# Mutating a nanobody against a bacterial DNA-deoxyinosine glycosylase

Target glycosylase: MVKSFQPIITDYSKILILGSMPGEVSLAKHEYYGNPRNKFWRIFYSLMNMEYQVEYEKRYANLLECGWALWDVILSCERQGSLDINIKNAISNDFKELYRRFPGLKIIAFNGTKAYDIYRRQVGLDLKDDLVYHVLPSTSPANTMTFEMKLEKWRVLTQYRFSE

Starting nanobody: QVQLQESGGGLVQPGGSLRLSCAASGFDFSFAIMSWVRQAPGKGLEVVSDISLSGRRTYYADSVRGRFTISRDNAKNTLYLQMNSLKPEDTAVYYCAKIFYSGFNPEFDYRGPGTQVTVSS

Modelled complex:
């Protein structure tokens, strides 16, 4: 059995990024998207036009500054290896409590179709009014889409940036 | 090594004002989400206010909203809390803190020794 991370979120976060479950490298590092081959952090820094930070703590601090938040759909599951296809007996995180505690969330962006599929089935798309959903190509190295194509799909999130 | 040192506490009458300061060293202050937390006698820690890296986004507990203002000066590595319209309920030790996660329950990697604020006639 593997367990996912606590959310990285503040009271001013508006965009929640949801993966399905952290991969083995990320779990070992205790870092969201900790695998160097995962394109998430490169995509984030390219979209926000910010200086890439080598230190993980600085990366999630920059992410929070932009009004984003990180979590995963799955609280716990059975999985051999890191592949989403191997996920079994998934128990979802408590999104009712998340939305109660962080009512400022407006946009839910799924990092990959597996995250969306589990959320739709186990949580549902009607739990909170006025959420806008995006299903985005997975940043995992298992997704063979080019970096430029992923970046273009993920660019939809830039329409929601906070004004200064 | 991480160091946080609060100052500016004291005894003040109800309706008065105080400005707290927190000098920070031993870490990259401009990349830290910072918080003021307080502990009233016999109570647990309460998050009073948070501030983002740039200072452009802030959070306030309902009990202090409209009366307290958090700010930061990244060039001076200093966090501030301006406290106006103070009430006896604001009596507490106030701590400057560096947040590690902002999850459902904030985690504080480091906090200072605190400064006492007492609001009483």
């Amino acid at each position: 059995m593997v367990k996912s991370f606590q959310p990285i979120i503040t009271d001013y976060s508006k965009i929640l990024i949801l993966g399905s479950m952290p991969g083995e490298v990320s779990l070992a590092k205790h870092e969201y998207y900790g695998n160097p081959r995962n394109k998430f952090w490169r995509i984030f820094y390219s979209l926000m036009n910010m200086e890439y930070q080598v230190e993980y703590e600085k990366r999630y601090a920059n992410l929070l500054e932009c009004g984003w938040a990180l979590w995963d759909v799955i609280l716990s599951c059975e999985r051999q290896g890191s592949l989403d296809i191997n996920i079994k007996n998934a128990i979802s995180n408590d999104f009712k409590e998340l939305y109660r505690r962080f009512p400022g969330l407006k946009i839910i962006a799924f990092n990959g179709t597996k995250a969306y599929d589990i959320y739709r089935r186990q949580v549902g798309l009607d739990l909170k009014d006025d959420l806008v959903y995006h299903v985005l190509p997975s940043t995992s190295p298992a997704n063979t889409m080019t970096f430029e194509m992923k970046l273009e799909k993920w660019r939809v999130l830039t329409q929601y940036r906070f004004s200064e | 090594q991480v160091q946080l040192q609060e100052s500016g506490g004291g005894l003040v009458q109800p309706g008065g004002s105080l400005r707290l300061s927190c000098a920070a060293s031993g870490f990259d202050f401009s990349f830290a989400i910072m918080s003021w937390v307080r502990q009233a006698p016999g109570k647990g820690l309460e998050v009073v206010s948070d501030i983002s890296l740039s200072g452009r986004r802030t959070y306030y507990a309902d009990s202090v909203r409209g009366r307290f203002t958090i700010s930061r000066d990244n060039a001076k590595n200093t966090l501030y809390l301006q406290m106006n319209s103070l009430k006896p309920e604001d009596t507490a030790v106030y701590y400057c803190a560096k947040i590690f996660y902002s999850g459902f329950n904030p985690e504080f990697d480091y906090r200072g020794p605190g400064t006492q604020v007492t609001v009483s006639s």

The target site combines a helix bearing Lys58, Tyr60, Ala61, Leu64 and Glu65, a loop running from Gln6 to Tyr12, and a patch around Trp71, Leu98, Arg101 and Phe102. The binder approaches with its three variable loops, CDR1 to CDR3. Numbering is sequential along each chain and follows no antibody scheme.

All structures and binding outcomes here are computed, not measured. Each design is made from the best so far, called the reference, and compared with it.

## 1. p.Asp28Lys

With p.Asp28Lys in CDR1, the binder likely ranks far below the reference, our starting nanobody. Asp28 forms a salt bridge with target Lys58, whereas the mutant cannot be placed reliably. Turning an attractive pair into two positive charges plausibly explains the loss.

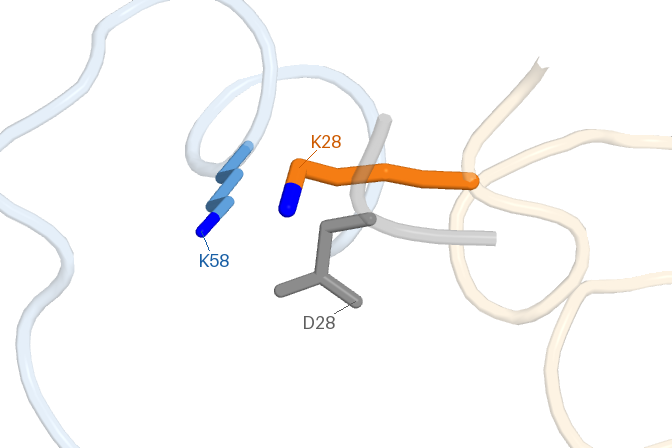
Binder p.Asp28Lys beside target Lys58, with the old side chain gray, the new one orange and the target blue. In every panel, a dashed line is a polar contact in that particular model; a bond that most other predictions lack is treated as absent in the text.

## 2. p.Tyr59Asp and p.Gly103Asn

Computational scoring of p.Tyr59Asp (CDR2) with p.Gly103Asn (CDR3) places the design level with the reference, which stays. Asp59 lies against target Asp11 as tyrosine does, but brings like charges together. Gly103 only grazes target Pro7 and Ile9; Asn103 contacts Phe5 and His30, hydrogen-bonds to His30 and pairs backbones with Gln6.

The binder shifts, gaining hydrogen bonds through Tyr101 while losing packing through Ile33 and Phe104. Gains and losses may cancel.

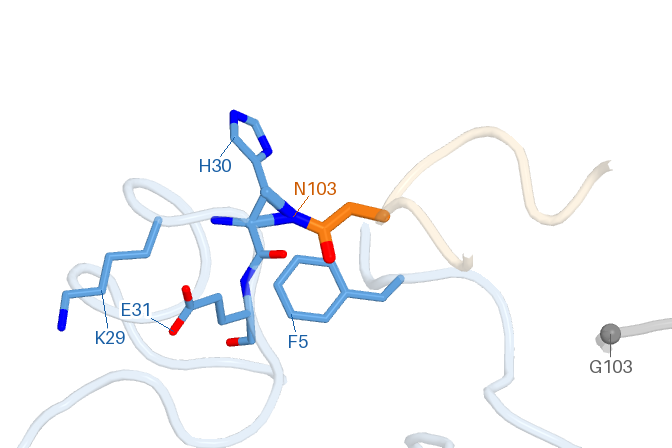
Binder p.Gly103Asn near target Phe5 and His30, with the old binder superimposed on the new pose.

## 3. p.Arg56Tyr

With p.Arg56Tyr in place in CDR2, predicted binding is about the same as for the reference. A salt bridge to target Glu65 gives way to packing against Glu164, suggesting that this bridge is replaceable. The mutation is not kept.

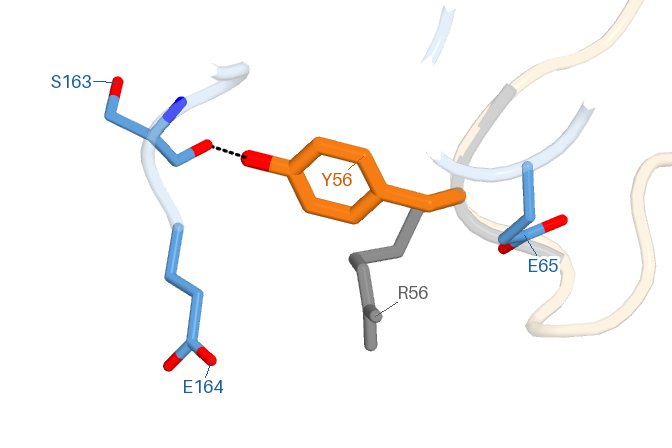
Binder p.Arg56Tyr with target Glu65, Ser163 and Glu164.

## 4. p.Phe31Gly and p.Ser52Asn

Under p.Phe31Gly (CDR1) and p.Ser52Asn (CDR2), predicted affinity goes down sharply, and no dependable pose emerges. In the reference, Phe31 rests against target Gln53 and Lys58, while Ser52 touches Tyr12 and hydrogen-bonds to Glu65. Glycine removes a packing surface and asparagine may crowd a small space, but either could be responsible.

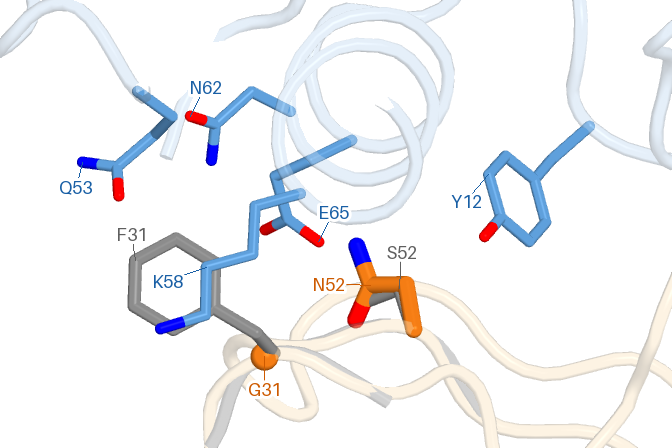
Binder p.Phe31Gly and p.Ser52Asn overlaid on the earlier pose, with target Tyr12, Gln53, Lys58 and Glu65.

## 5. p.Phe31Tyr and p.Gly103Tyr

Where p.Phe31Tyr and p.Gly103Tyr are made, modelled affinity slips. Tyr31 keeps the packing against target Gln53 and Lys58 and adds a hydrogen bond to Gln53. Tyr103, like glycine, merely brushes the target, now at Gln6 and Pro7. These contacts do not explain the decline.

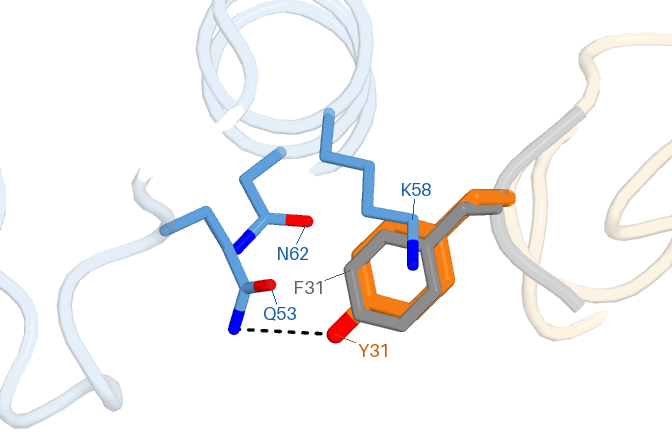
Binder p.Phe31Tyr with target Gln53, Lys58 and Asn62.

## 6. p.Ser54Tyr

Predicted affinity after p.Ser54Tyr in CDR2 is essentially unchanged. Serine hydrogen-bonds to target Glu65 through both backbone and side chain; tyrosine packs against that glutamate instead, perhaps compensating for the lost bonds. The reference keeps Ser54.

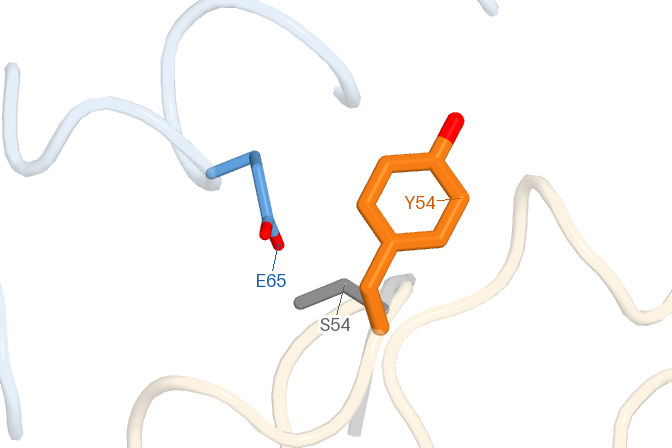
Binder p.Ser54Tyr beside target Glu65.

## 7. p.Asp28Asn and p.Phe31Leu

With p.Asp28Asn and p.Phe31Leu, the binder likely ranks far below the reference, and its placement is uncertain. Both original residues contact target Lys58. Although the mutations look conservative, one removes the complementary charge and the other the flat ring, and their effects cannot be separated here.

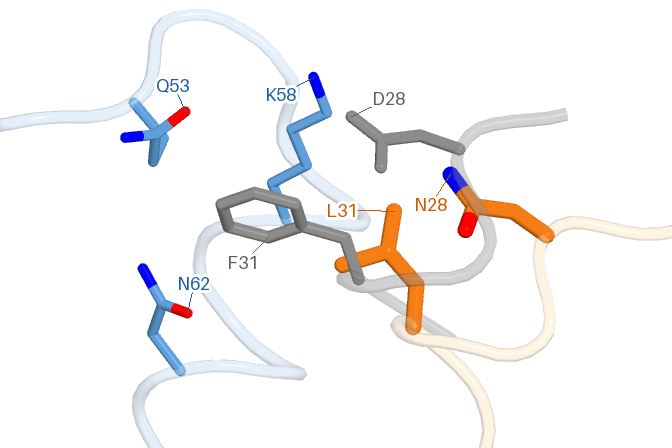
Binder p.Asp28Asn and p.Phe31Leu with target Gln53, Lys58 and Asn62.

## 8. p.Arg57His

Computational scoring of p.Arg57His in CDR2 places it far above the reference. Arginine contacts target Tyr12 and Phe162 and hydrogen-bonds to the Glu65 backbone; histidine retains only the Tyr12 contact. However, binder Asp50 no longer sits close to target Asp11. The shorter side chain may let the binder settle with less repulsion between these acids. This design becomes the reference.

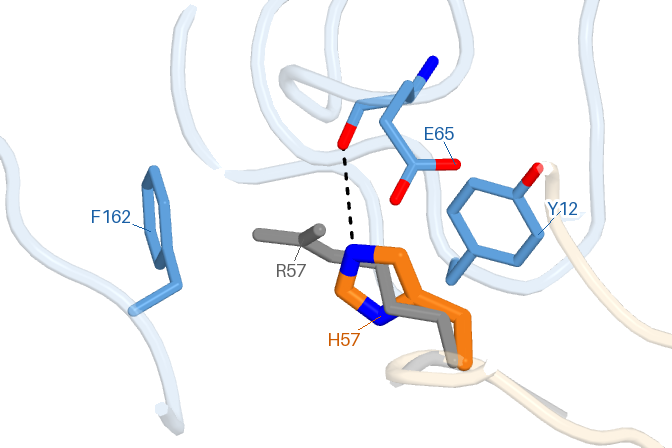
Binder p.Arg57His with target Tyr12, Glu65 and Phe162.

## 9. p.His57Phe

With p.His57Phe in place, predicted binding is weaker than for the new reference. Phenylalanine keeps the contact with target Tyr12 and also reaches Gly67, Phe162 and Ser163. Yet binder Asp50 again approaches target Asp11, and binder Lys98 loses its salt bridge to target Glu57. As with arginine, broader contact here seems to cost something elsewhere.

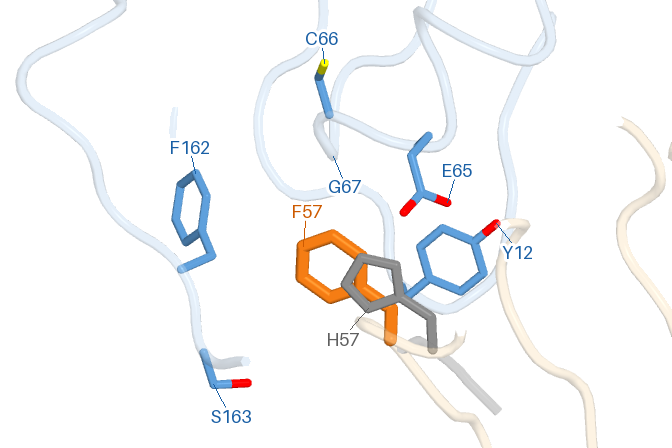
Binder p.His57Phe with target Tyr12, Gly67, Phe162 and Ser163.

## 10. p.Phe104Leu

Under p.Phe104Leu in CDR3, expected affinity goes down. Phe104 nestles among target Pro7, Trp71, Glu97, Leu98 and Phe102, with a backbone hydrogen bond to Arg101. Leucine gives up all of this and lies against target His30. The largely hydrophobic pocket probably suits a broad aromatic ring better than a smaller, branched chain.

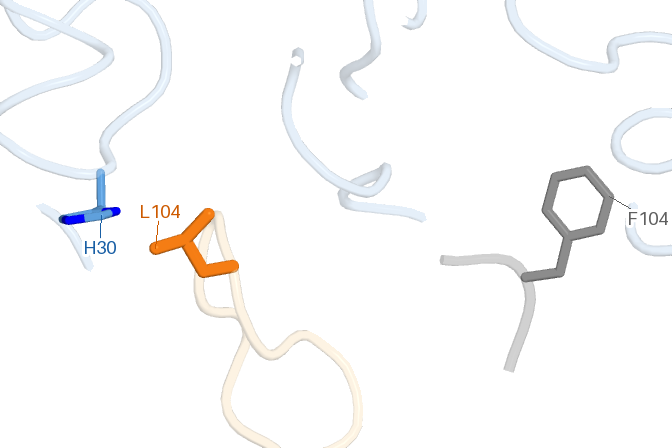
Binder p.Phe104Leu near target His30, with the old binder superimposed on the new pose.

## 11. p.Tyr101Leu

Where p.Tyr101Leu is made in CDR3, computed affinity falls. Tyrosine spans target Thr10 and Leu64, while leucine reaches only Leu64. The salt bridge from binder Lys98 to target Glu57 also disappears. The ring's reach appears to matter beyond simple hydrophobicity.

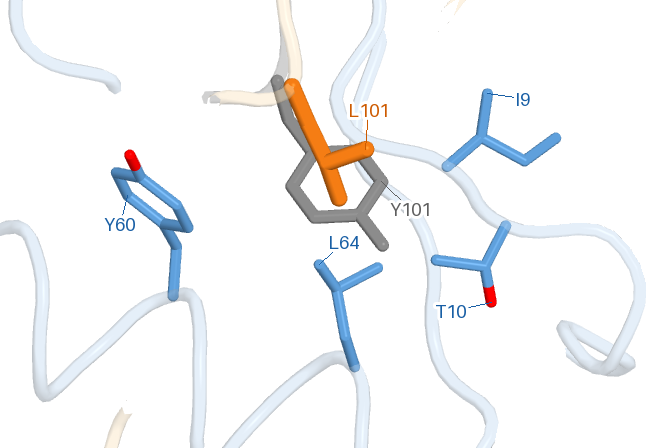
Binder p.Tyr101Leu with target Ile9, Thr10, Tyr60 and Leu64.

## 12. p.Phe31Asn and p.Phe104Ile

Predicted affinity after p.Phe31Asn and p.Phe104Ile is greatly reduced, with no trustworthy pose. The binder loses both the ring against target Gln53, Lys58 and Asn62 and the ring in the Trp71 pocket. Design 10 suggests that position 104 contributes, though its share is unknown.

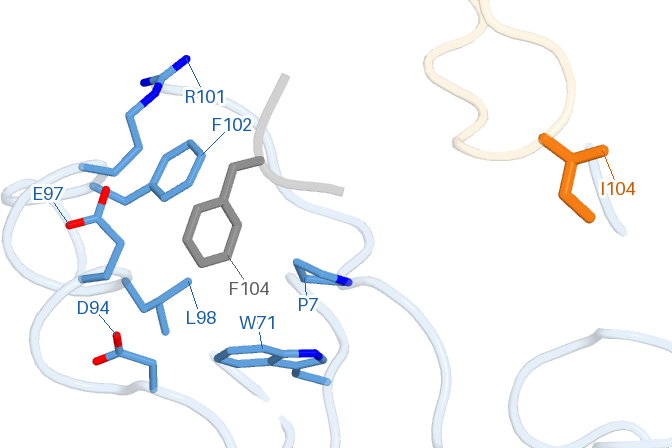
Binder p.Phe104Ile overlaid on the earlier pose, with target Pro7, Trp71, Leu98 and Phe102.

## 13. p.His57Arg and p.Phe100Asp

With p.His57Arg and p.Phe100Asp (CDR3), the binder likely ranks below the reference. Arg57 keeps the contact with target Tyr12, adds Gly67 and hydrogen-bonds to the Glu65 and Cys66 backbones. Phe100 skims target Tyr60, whereas Asp100 finds no lasting partner. As in design 9, binder Asp50 nears target Asp11 and binder Lys98 loses its bridge. Restoring arginine could explain the decline, but Asp100 is not tested alone.

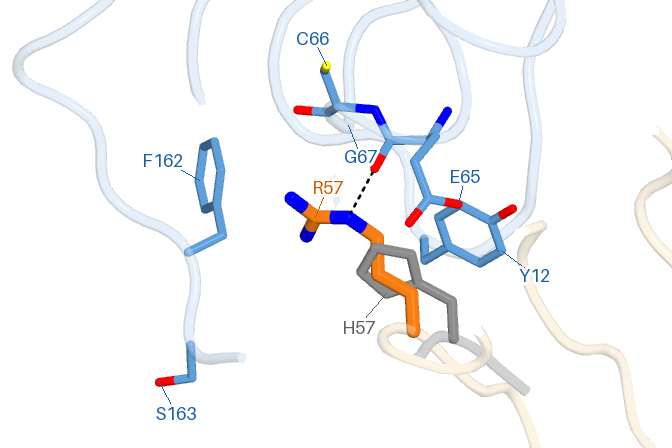
Binder p.His57Arg with target Tyr12, Glu65, Cys66 and Gly67.

## 14. p.Gly103Leu

Computational scoring of p.Gly103Leu places it far below the reference. Glycine makes a backbone-to-backbone hydrogen bond with target Pro7. Leucine pairs with Ile9 instead, touches Thr10 and Phe102, and bonds through its backbone to Arg101. Meanwhile, binder Tyr101 loses target Thr10, and binder Asp50 approaches target Asp11. Leucine probably forces CDR3 into a less favorable position.

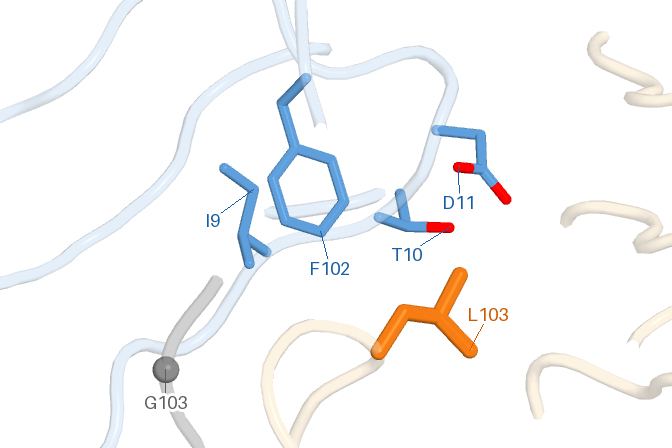
Binder p.Gly103Leu near target Ile9, Thr10, Asp11 and Phe102, with the old binder superimposed on the new pose.

## 15. p.Asn105Glu and p.Glu107Lys

With p.Asn105Glu and p.Glu107Lys in place in CDR3, predicted binding is stronger than for the reference. Asn105 hardly reaches target Arg101, but negatively charged Glu105 forms a salt bridge with it. Position 107 has no persistent target contact before or after. The bridge is a plausible explanation, although neither mutation is isolated. Both join His57 in the reference.

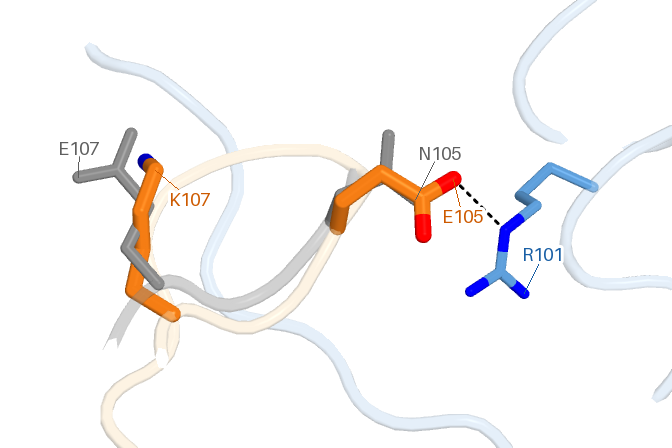
Binder p.Asn105Glu and p.Glu107Lys with target Arg101.

## 16. p.Ile33Phe

Under p.Ile33Phe in CDR1, predicted affinity goes up. Isoleucine touches target Leu64; phenylalanine covers Ala61 too. Binder Tyr101 also gains packing and a backbone hydrogen bond with target Tyr60. The larger ring seems to fill space along the helix's hydrophobic face, and the mutation is kept.

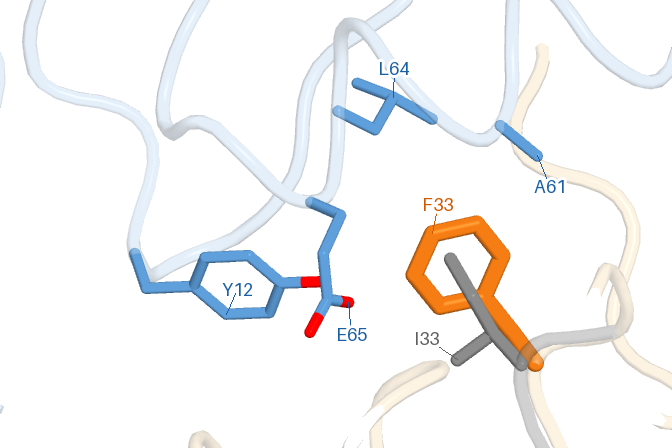
Binder p.Ile33Phe with target Tyr12, Ala61, Leu64 and Glu65.

## What the predictions favor

Design 16 is the best overall, carrying p.Ile33Phe, p.Arg57His, p.Asn105Glu and p.Glu107Lys. It ranks far above the starting nanobody, with a confidently predicted interface.

Final nanobody: QVQLQESGGGLVQPGGSLRLSCAASGFDFSFAFMSWVRQAPGKGLEVVSDISLSGRHTYYADSVRGRFTISRDNAKNTLYLQMNSLKPEDTAVYYCAKIFYSGFEPKFDYRGPGTQVTVSS

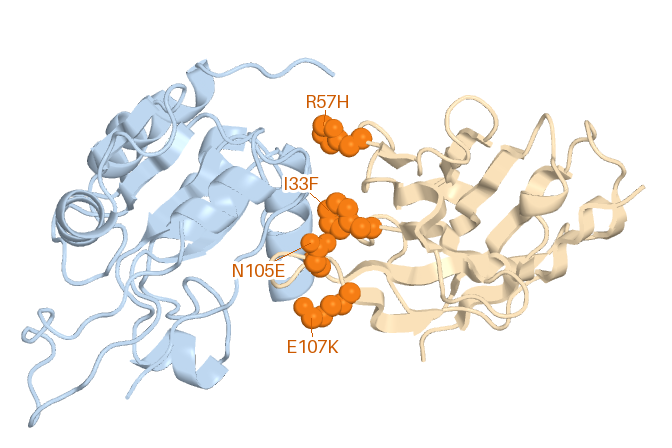
The final complex, with the target pale blue, the binder pale orange and side chains changed from the start as orange spheres.

The predictions favor aromatic packing: binder Phe104 in the target's Trp71 pocket, and binder Phe33 and Tyr101 along the helix around target Leu64. Binder Phe31 also appears worth keeping, though it is only mutated alongside other positions.

They also favor complementary polar groups, with binder Asp28 facing target Lys58 and, less certainly, binder Glu105 facing target Arg101. Binder residues 52 to 54 hydrogen-bond to target Glu65, although positions 54 and 56 each tolerate tyrosine. At binder position 57, compact histidine against target Tyr12 does better than arginine or phenylalanine.

The changes to avoid in the binder are a positive charge at 28, leucine in place of the rings at 101 or 104, and probably anything that draws Asp50 toward target Asp11. Glycine is the safest choice at 103: asparagine is tolerated in one paired design, but designs with leucine or tyrosine there fare worse. Added contacts appear to help when the rest of the interface stays well seated.